Designing a minibinder against chemotaxis protein CheW

The target is chemotaxis protein CheW from Gammaproteobacteria: MAAKGFIQLLRLSEKGRRRIQQDQESQSDRWSGVAFMLAGQRFVAPLGEVAEVLRVPDYSPVHGVQRWLLGLANVRGRLLPLTDLASFTGVTARDSLQSKVMVIDHGDLFSGLIVDEVLGIQHFSKASYETEVTDVAAGVSPYVQGGFFRTGQHWHVFMLSRLAADPRFLSASL

The starting minibinder is: SLIEQLKEILRENFLDPDEAQLAVDLYEEMVREHPNENPIRLAQKAAQEAQEEWEAMGFKSTSKNPKRLR

Here is the predicted structure of the unmutated complex.
Amino acid sequence: MAAKGFIQLLRLSEKGRRRIQQDQESQSDRWSGVAFMLAGQRFVAPLGEVAEVLRVPDYSPVHGVQRWLLGLANVRGRLLPLTDLASFTGVTARDSLQSKVMVIDHGDLFSGLIVDEVLGIQHFSKASYETEVTDVAAGVSPYVQGGFFRTGQHWHVFMLSRLAADPRFLSASL
Amino acid sequence: SLIEQLKEILRENFLDPDEAQLAVDLYEEMVREHPNENPIRLAQKAAQEAQEEWEAMGFKSTSKNPKRLR
């Protein structure tokens, strides 16, 4: 159920990305992102930074590389490296049957991040944005740019663009 | 070695053995030409270029896709 709905959300996300951009221009108070869970905490990635979300595919393991690099999967003919994001950031993943892959597909980078759960697209009031970052693990903090507080819950903004620019993430060779 | 693992992954990426060999051949050339570049990125590029060359010759790519193989 959630996987089918999320795949359709991704297809609508190309059309919805244009529509959301227009809505944001006419409704300047809104911000949208892809919500996900990592190590029991709530994160949201900017909508334009997530190309798609997949169930964790079968993959070919790779050995003798950084431990957070699990292997490569074939996704519609393209090789997708799979990063265990919890391992990369030094936090402990929740054991979750709901694990998903968030795909970065920008410039020369095509890469997948395994997270504990993807909750779909979430919308926030820009007025609820807070620049201060608290209660975030040191390995995660470099990628967090503030957060939103909504209905008693705090959502950390996780910038995939910062991760994509990190030399440690870009290198898999030992 | 990582390069040998990536060659095997490239072979497994295609059902047609001729397309698979094209990808491996492209990868080996790329590694020779760019010995300091990230070998995983070269493998991604080789798979993509093999698919493009295969399709330019008029064939349908046989790259594996879990959703297509069901």
């Amino acid at each position: 159920m959630a996987a089918k709905g999320f795949i359709q959300l991704l297809r609508l996300s190309e059309k919805g990305r244009r529509r959301i951009q227009q809505d944001q221009e006419s409704q300047s108070d809104r911000w949208s992102g892809v919500a996900f869970m990592l190590a029991g905490q709530r994160f949201v990635a900017p909508l334009g930074e997530v190309a798609e979300v997949l169930r964790v595919p079968d993959y070919s393991p790779v050995h003798g590389v950084q431990r957070w690099l699990l292997g490569l999967a074939n996704v519609r003919g393209r090789l997708l490296p799979l990063t265990d994001l919890a391992s990369f950031t030094g936090v402990t993943a929740r054991d979750s049957l709901q694990s998903k892959v968030m795909v970065i597909d920008h410039g020369d980078l095509f890469s997948g991040l395994i997270v504990d759960e993807v909750l779909g697209i979430q919308h926030f009031s820009k007025a609820s944005y807070e620049t201060e970052v608290t209660d975030v693990a040191a390995g995660v903090s470099p990628y967090v740019q503030g957060g939103f507080f909504r209905t008693g819950q705090h959502w950390h903004v996780f910038m995939l663009s910062r991760l994509a620019a990190d030399p440690r993430f870009l290198s898999a060779s030992l | 070695s990582l390069i040998e693992q990536l060659k095997e992954i490239l072979r497994e990426n295609f059902l047609d053995p001729d397309e698979a060999q094209l990808a491996v051949d492209l990868y080996e050339e790329m590694v020779r030409e760019h010995p300091n570049e990230n070998p995983i990125r070269l493998a991604q590029k080789a798979a993509q270029e093999a698919q493009e060359e295969w399709e330019a010759m008029g064939f349908k790519s046989t790259s594996k896709n879990p959703k297509r193989l069901r």

The structures and binding effects described here, however plausible, are computed predictions rather than measurements.

Is the L2F/L6F variant likely to gain or lose affinity for the target? It is predicted to lose affinity. In the binder's first helix, Leu2 rests against target Val65 and Leu6 against target Leu72. With two phenylalanines, the binder has no reliable placement, perhaps because the rings are too bulky. The starting design remains the parent sequence, on which the next trial is built.

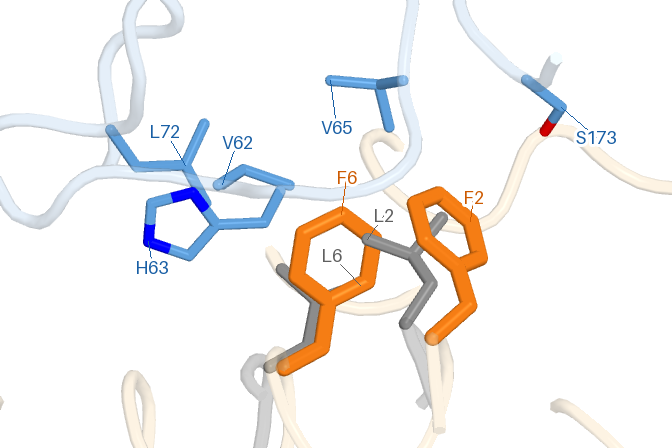
L2F/L6F near target Val65 and Leu72, with old side chains gray, new ones orange and target residues blue. These views use one predicted model apiece and draw its polar contacts as dashes; the discussion ignores those that don't recur across predictions.

Does P66S/K67L enhance binding? Yes, predicted binding improves, and both substitutions are carried forward. In the binder's tail, Pro66 only leans on target Asn74, whereas Ser66 hydrogen-bonds to the backbone of target Asp58 and Asn74. Unlike proline, serine offers both a hydroxyl and a backbone NH. Binder Lys67 has no lasting contact, while Leu67 meets the hydrophobic target residues Leu54 and Val75. Either substitution could explain the gain.

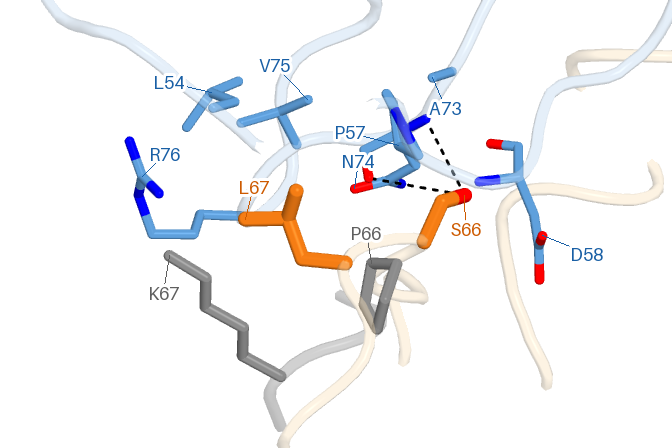
P66S/K67L beside target Leu54, Asp58, Asn74 and Val75.

Would you expect L2W/A43W to improve or spoil binding? It is predicted to spoil it badly. Binder Leu2 contacts target Val65, and binder Ala43, in the third helix, just grazes target Leu79. With tryptophan at both positions, no convincing complex emerges, which suggests that at least one site cannot take so large a side chain.

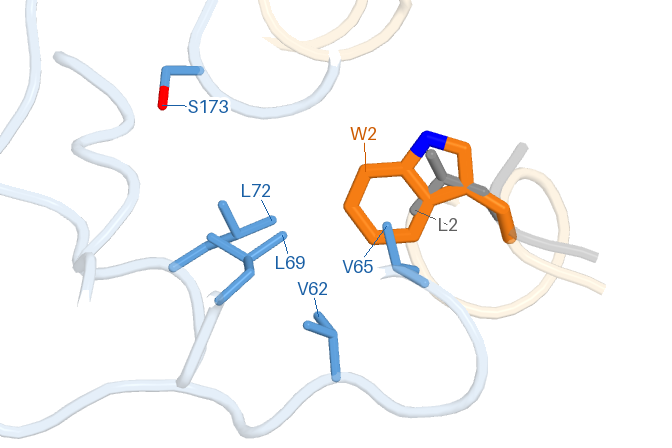
L2W near target Val62, Val65 and Leu69.

Were the binder to carry A47I/K64T, how would it fare against the parent sequence? It is expected to fare worse. In the third helix, Ile47 touches target Leu79 as alanine does, while Thr64 in the tail loses the hydrogen bond from the Lys64 backbone to target Asn74. Binder Asn65 and Ser66 also lose bonds to target Arg76 and Asp58, respectively. A loosened tail may outweigh the contacts gained elsewhere.

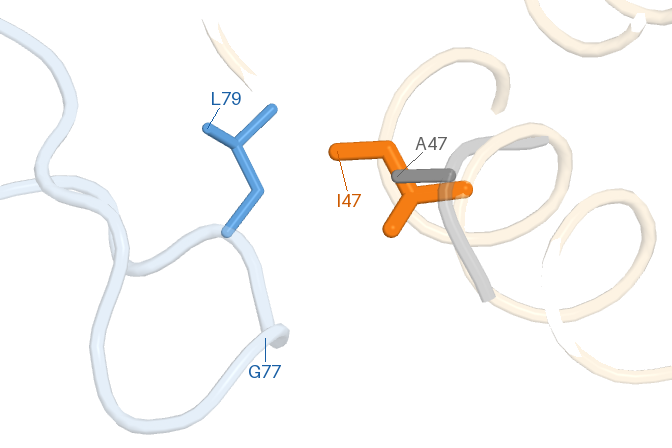
A47I beside target Gly77 and Leu79.

Is A47F/Q48L likely to gain or lose affinity? A gain is predicted, and both substitutions join the parent sequence. Where binder Ala47 reaches only target Leu79, the flat Phe47 ring also covers target Asn74, Gly77 and Arg78. Binder Gln51 gains a bond to the backbone of that glycine, though binder Asn13 loses its bond to target Asn74. Position 48 stays marginal, so the ring is the likelier cause, although it is not tested alone.

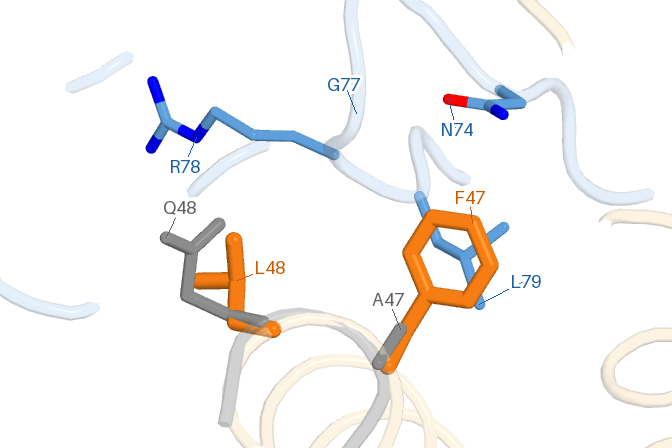
A47F/Q48L with target Asn74, Gly77, Arg78 and Leu79.

Does Q5L/N13S/I40H enhance binding? No, modelled binding falls sharply. In the parent sequence, Gln5 touches target Val62 and bonds to the backbone of target His63, Asn13 skims the surface, and Ile40 sits against target Pro81. Leucine cannot make that side-chain bond, and histidine is more polar than isoleucine, but without a dependable bound structure the cause stays uncertain.

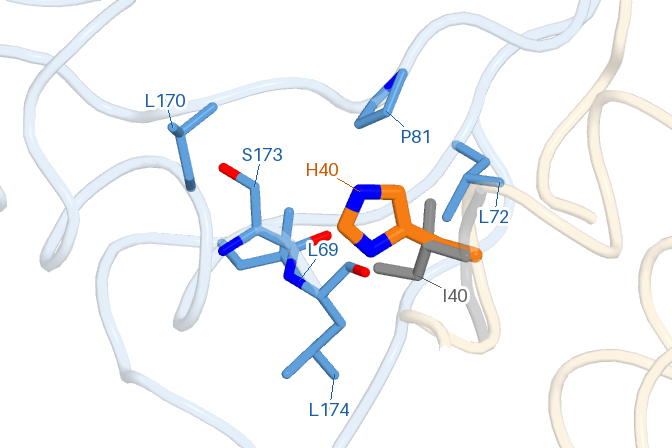
I40H, laid onto the earlier design's pose, near target Leu69, Leu72 and Pro81.

Does Q44M/S63N tend to improve or spoil binding? It seems to do neither in the prediction, so the parent sequence stays. Binder Gln44 bonds to the backbone of target Leu79 and Phe110, whereas Met44 offers only nonpolar contact with target Pro81 and Phe110. In the tail, Asn63 bonds to target Asn74, which Ser63 only brushes. These losses and gains, with others nearby, may cancel.

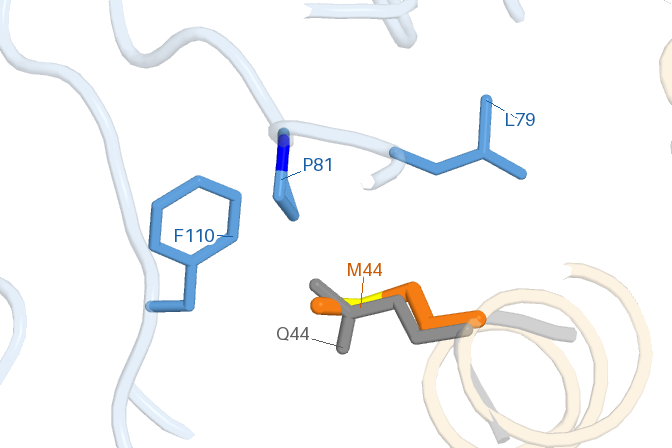
Q44M among target Leu79, Pro81 and Phe110.

How would a binder carrying L6K/N65M/L67I compare with the parent sequence? It is predicted to be far worse. Binder Leu6 lies against target Leu72, binder Asn65 bonds to the backbone of target Arg76, and binder Leu67 contacts target Val75. The variant cannot be placed with confidence. A charge at a hydrophobic site, a missing polar group or altered branching could each contribute.

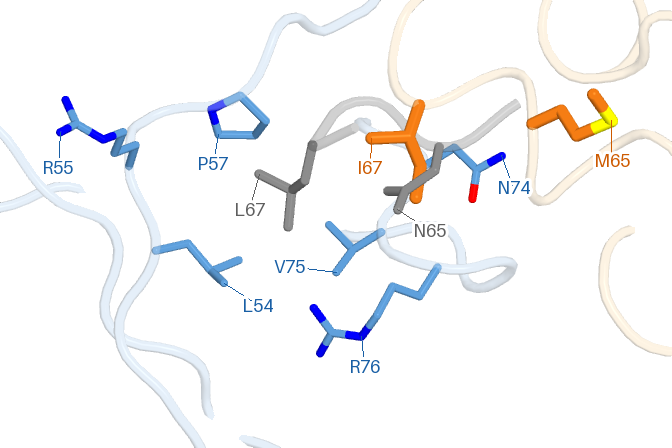
L67I and N65M, laid onto the earlier design's pose, near target Leu54, Val75 and Arg76.

Should L2Y/I40H gain or lose affinity? It is expected to lose affinity. Binder Tyr2 keeps leucine's contact with target Val65 and adds target Val62 and Ala172, while binder His40 still meets target Pro81. The contacts do not explain the loss, though placing polar groups against these nonpolar residues may carry a cost.

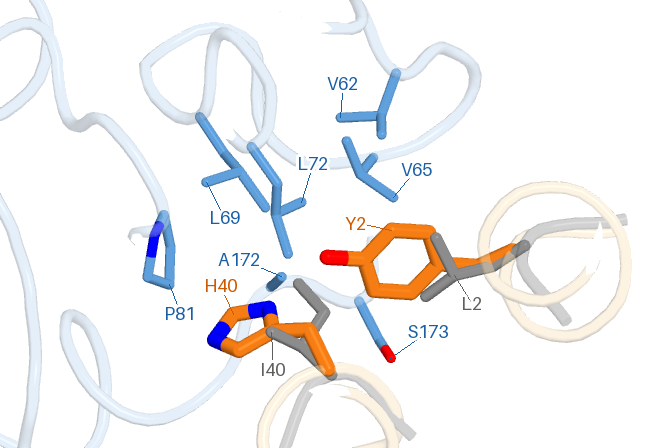
L2Y/I40H with target Val62, Val65, Pro81 and Ala172.

Does L48F/N65Q strengthen binding? No, predicted binding weakens. Binder Phe48, like Leu48, hardly reaches target Gly77 and Arg78, and binder Gln65 retains asparagine's packing and hydrogen bond with target Arg76. Binder Asn13 even gains a bond to target Ser60, so the contacts offer no clear reason.

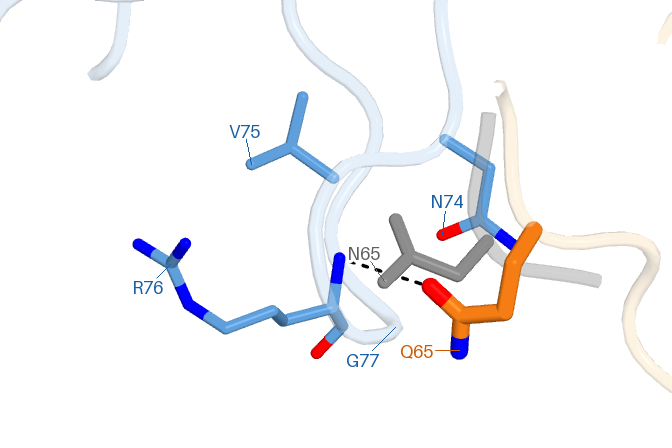
N65Q beside target Val75 and Arg76.

Would you say Q5F/L48D improves or spoils binding? It spoils computed binding severely, leaving no trustworthy complex. Phenylalanine cannot reproduce the bond from binder Gln5 to the backbone of target His63. Aspartate puts a charge at binder position 48, where leucine only skirts target Gly77 and Arg78. This trial cannot separate the two effects.

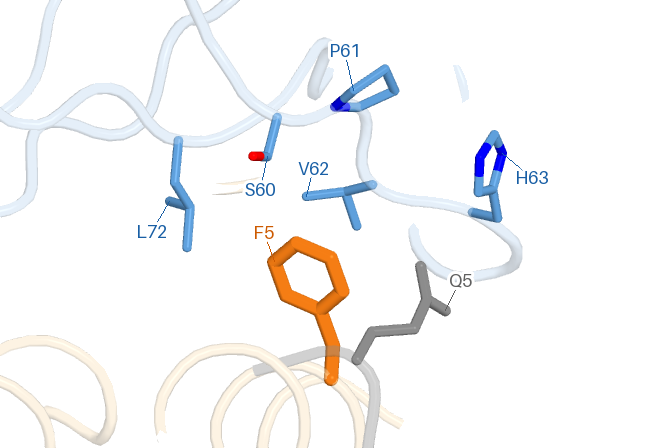
Q5F near target Val62 and His63.

Were the binder to carry P39Y/F47Y, how would it fare? It is predicted to trail the parent sequence. Binder position 39 makes no stable contact either way. Tyr47 covers the same target residues as Phe47 and adds a hydrogen bond to target Asn74. That bond may not repay the cost of taking a hydroxyl out of water, or replacing the proline may disturb the start of the third helix.

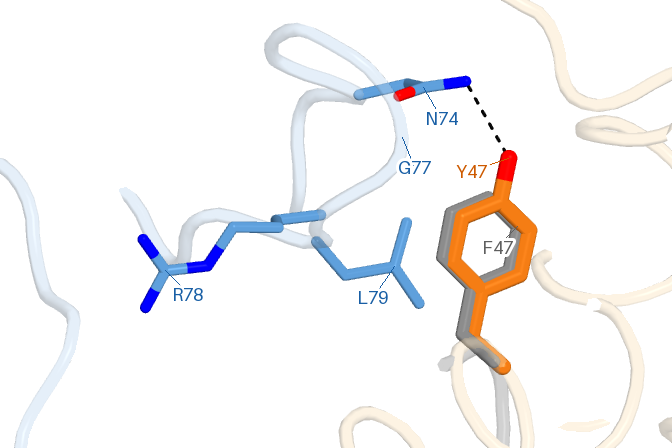
F47Y against target Asn74, Gly77, Arg78 and Leu79.

Is Q5L/S66H likely to raise or lower affinity? Modelled affinity drops. Binder His66 retains serine's hydrogen bonds and adds packing against target Asp58, Tyr59, Ala73 and Asn74. Binder Leu5 still touches target Val62 but gives up the bond to target His63, and binder Leu6 and Ile40 lose contact with target Leu72 and Pro81. The losses along the helices plausibly outweigh the gains.

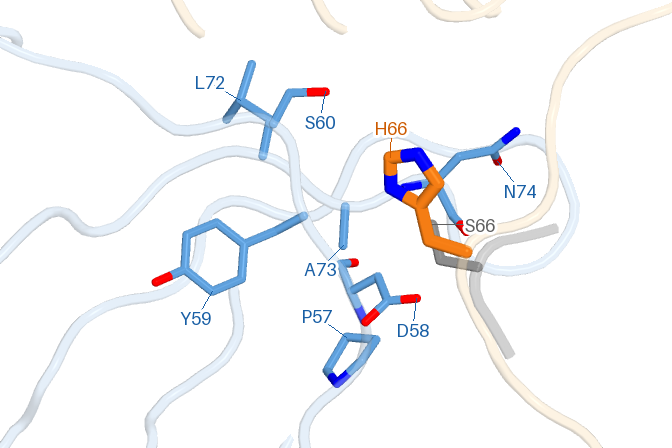
S66H among target Asp58, Tyr59, Ala73 and Asn74.

Does N13G/A43V/R70Q enhance binding? Yes, it is predicted to, and all three substitutions are kept. Binder Val43 settles against target Leu79, which alanine scarcely reaches, so a modest increase in size may fill a gap. Binder Gly13 gives up asparagine's faint contacts, while Gln70, unlike the arginine it replaces, brushes target Arg55. Elsewhere, binder Ser63 gains a bond to target Asn74 and binder Leu6 leaves target Leu72. No one substitution can take the credit.

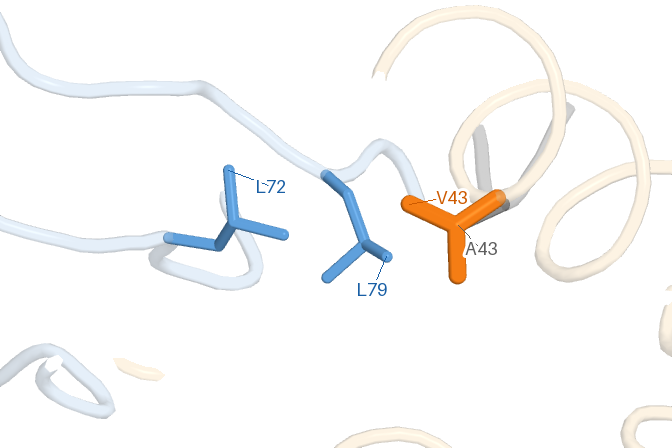
A43V beside target Leu72 and Leu79.

Can you tell whether L15E/N36G/F59Y/N65D improves or spoils binding? It improves predicted binding and becomes the parent sequence. Binder loop positions 15, 36 and 59 have no persistent target contact before or after, and Asp65 bonds to the backbone of target Arg76 as Asn65 does. The contacts leave the gain unexplained, though loop shape or overall charge might matter.

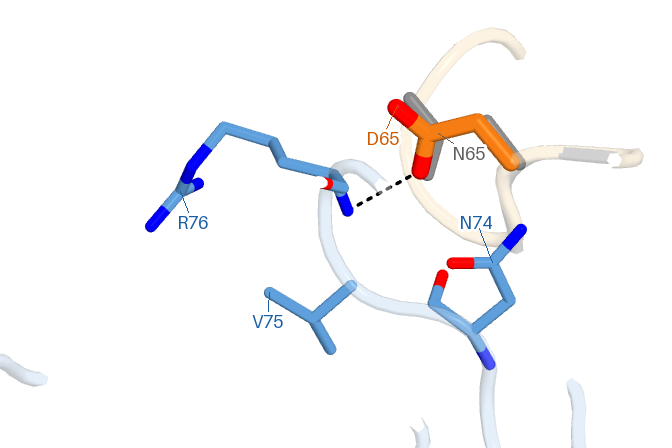
N65D near target Asn74, Val75 and Arg76.

How would N38S/S63T fare relative to the parent sequence? It is expected to do worse. Binder Asn38, just before the third helix, bonds to the backbone of target Leu170, and serine seems too short to do so. Binder Thr63 keeps a hydroxyl but loses serine's bond to target Asn74. Even conservative substitutions can upset hydrogen-bond geometry.

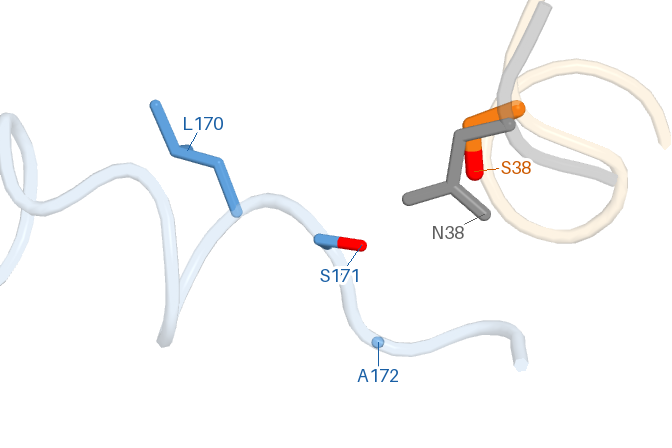
N38S beside target Leu170, Ser171 and Ala172.

Is F47L/K64Y likely to gain or lose affinity? A loss is predicted. Binder Leu47 holds on to target Arg78 and Leu79 but misses target Asn74 and Gly77, which the ring covers. Binder Tyr64 preserves lysine's backbone bond to target Asn74, so reduced coverage at position 47 is the more plausible cause.

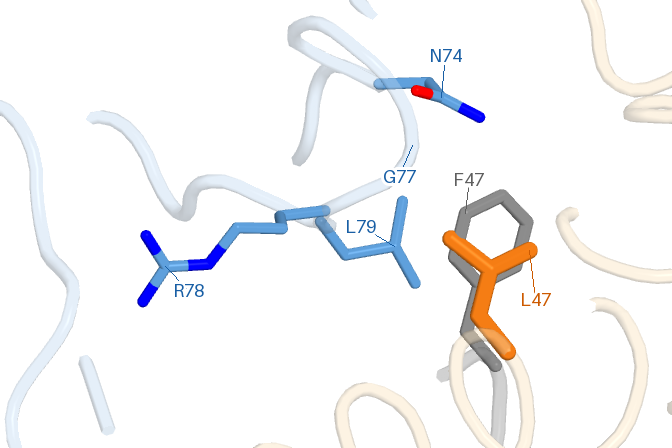
F47L with target Asn74, Gly77, Arg78 and Leu79.

The best design, predicted to bind far better than the start, combines P66S/K67L, A47F/Q48L, N13G/A43V/R70Q and L15E/N36G/F59Y/N65D: SLIEQLKEILREGFEDPDEAQLAVDLYEEMVREHPGENPIRLVQKAFLEAQEEWEAMGYKSTSKDSLRLQ

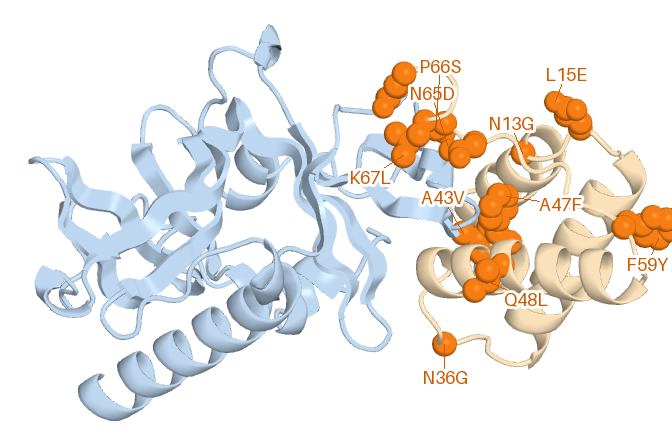
The final complex, with the target pale blue, the binder pale orange and side chains that differ from the start as orange spheres.

The predictions favor a hydrophobic face on the binder's third helix: Ile40 against target Leu69, Leu72, Pro81 and Ala172, a compact Val43 against target Leu79, and the Phe47 ring across target Asn74 and Gly77 to Leu79. They also favor a tail rich in hydrogen bonds, with Ser63, the Lys64 backbone and Ser66 engaging target Asn74, and a short polar residue at 65 meeting target Arg76. Beside them, binder Leu67 rests on target Pro57 and Val75.

Around this core, the favored binder keeps the amides Gln5, Asn38, Gln44 and Gln51 bonded to the target's backbone, although Met44 is tolerated alongside Asn63. The predictions discourage aromatic bulk at binder positions 2, 5, 6 and 43, lysine at 6, histidine at 40, and replacing Gln5 or Phe47. Because every trial combines substitutions, these preferences are inferences, and extra contacts alone do not guarantee better predicted binding.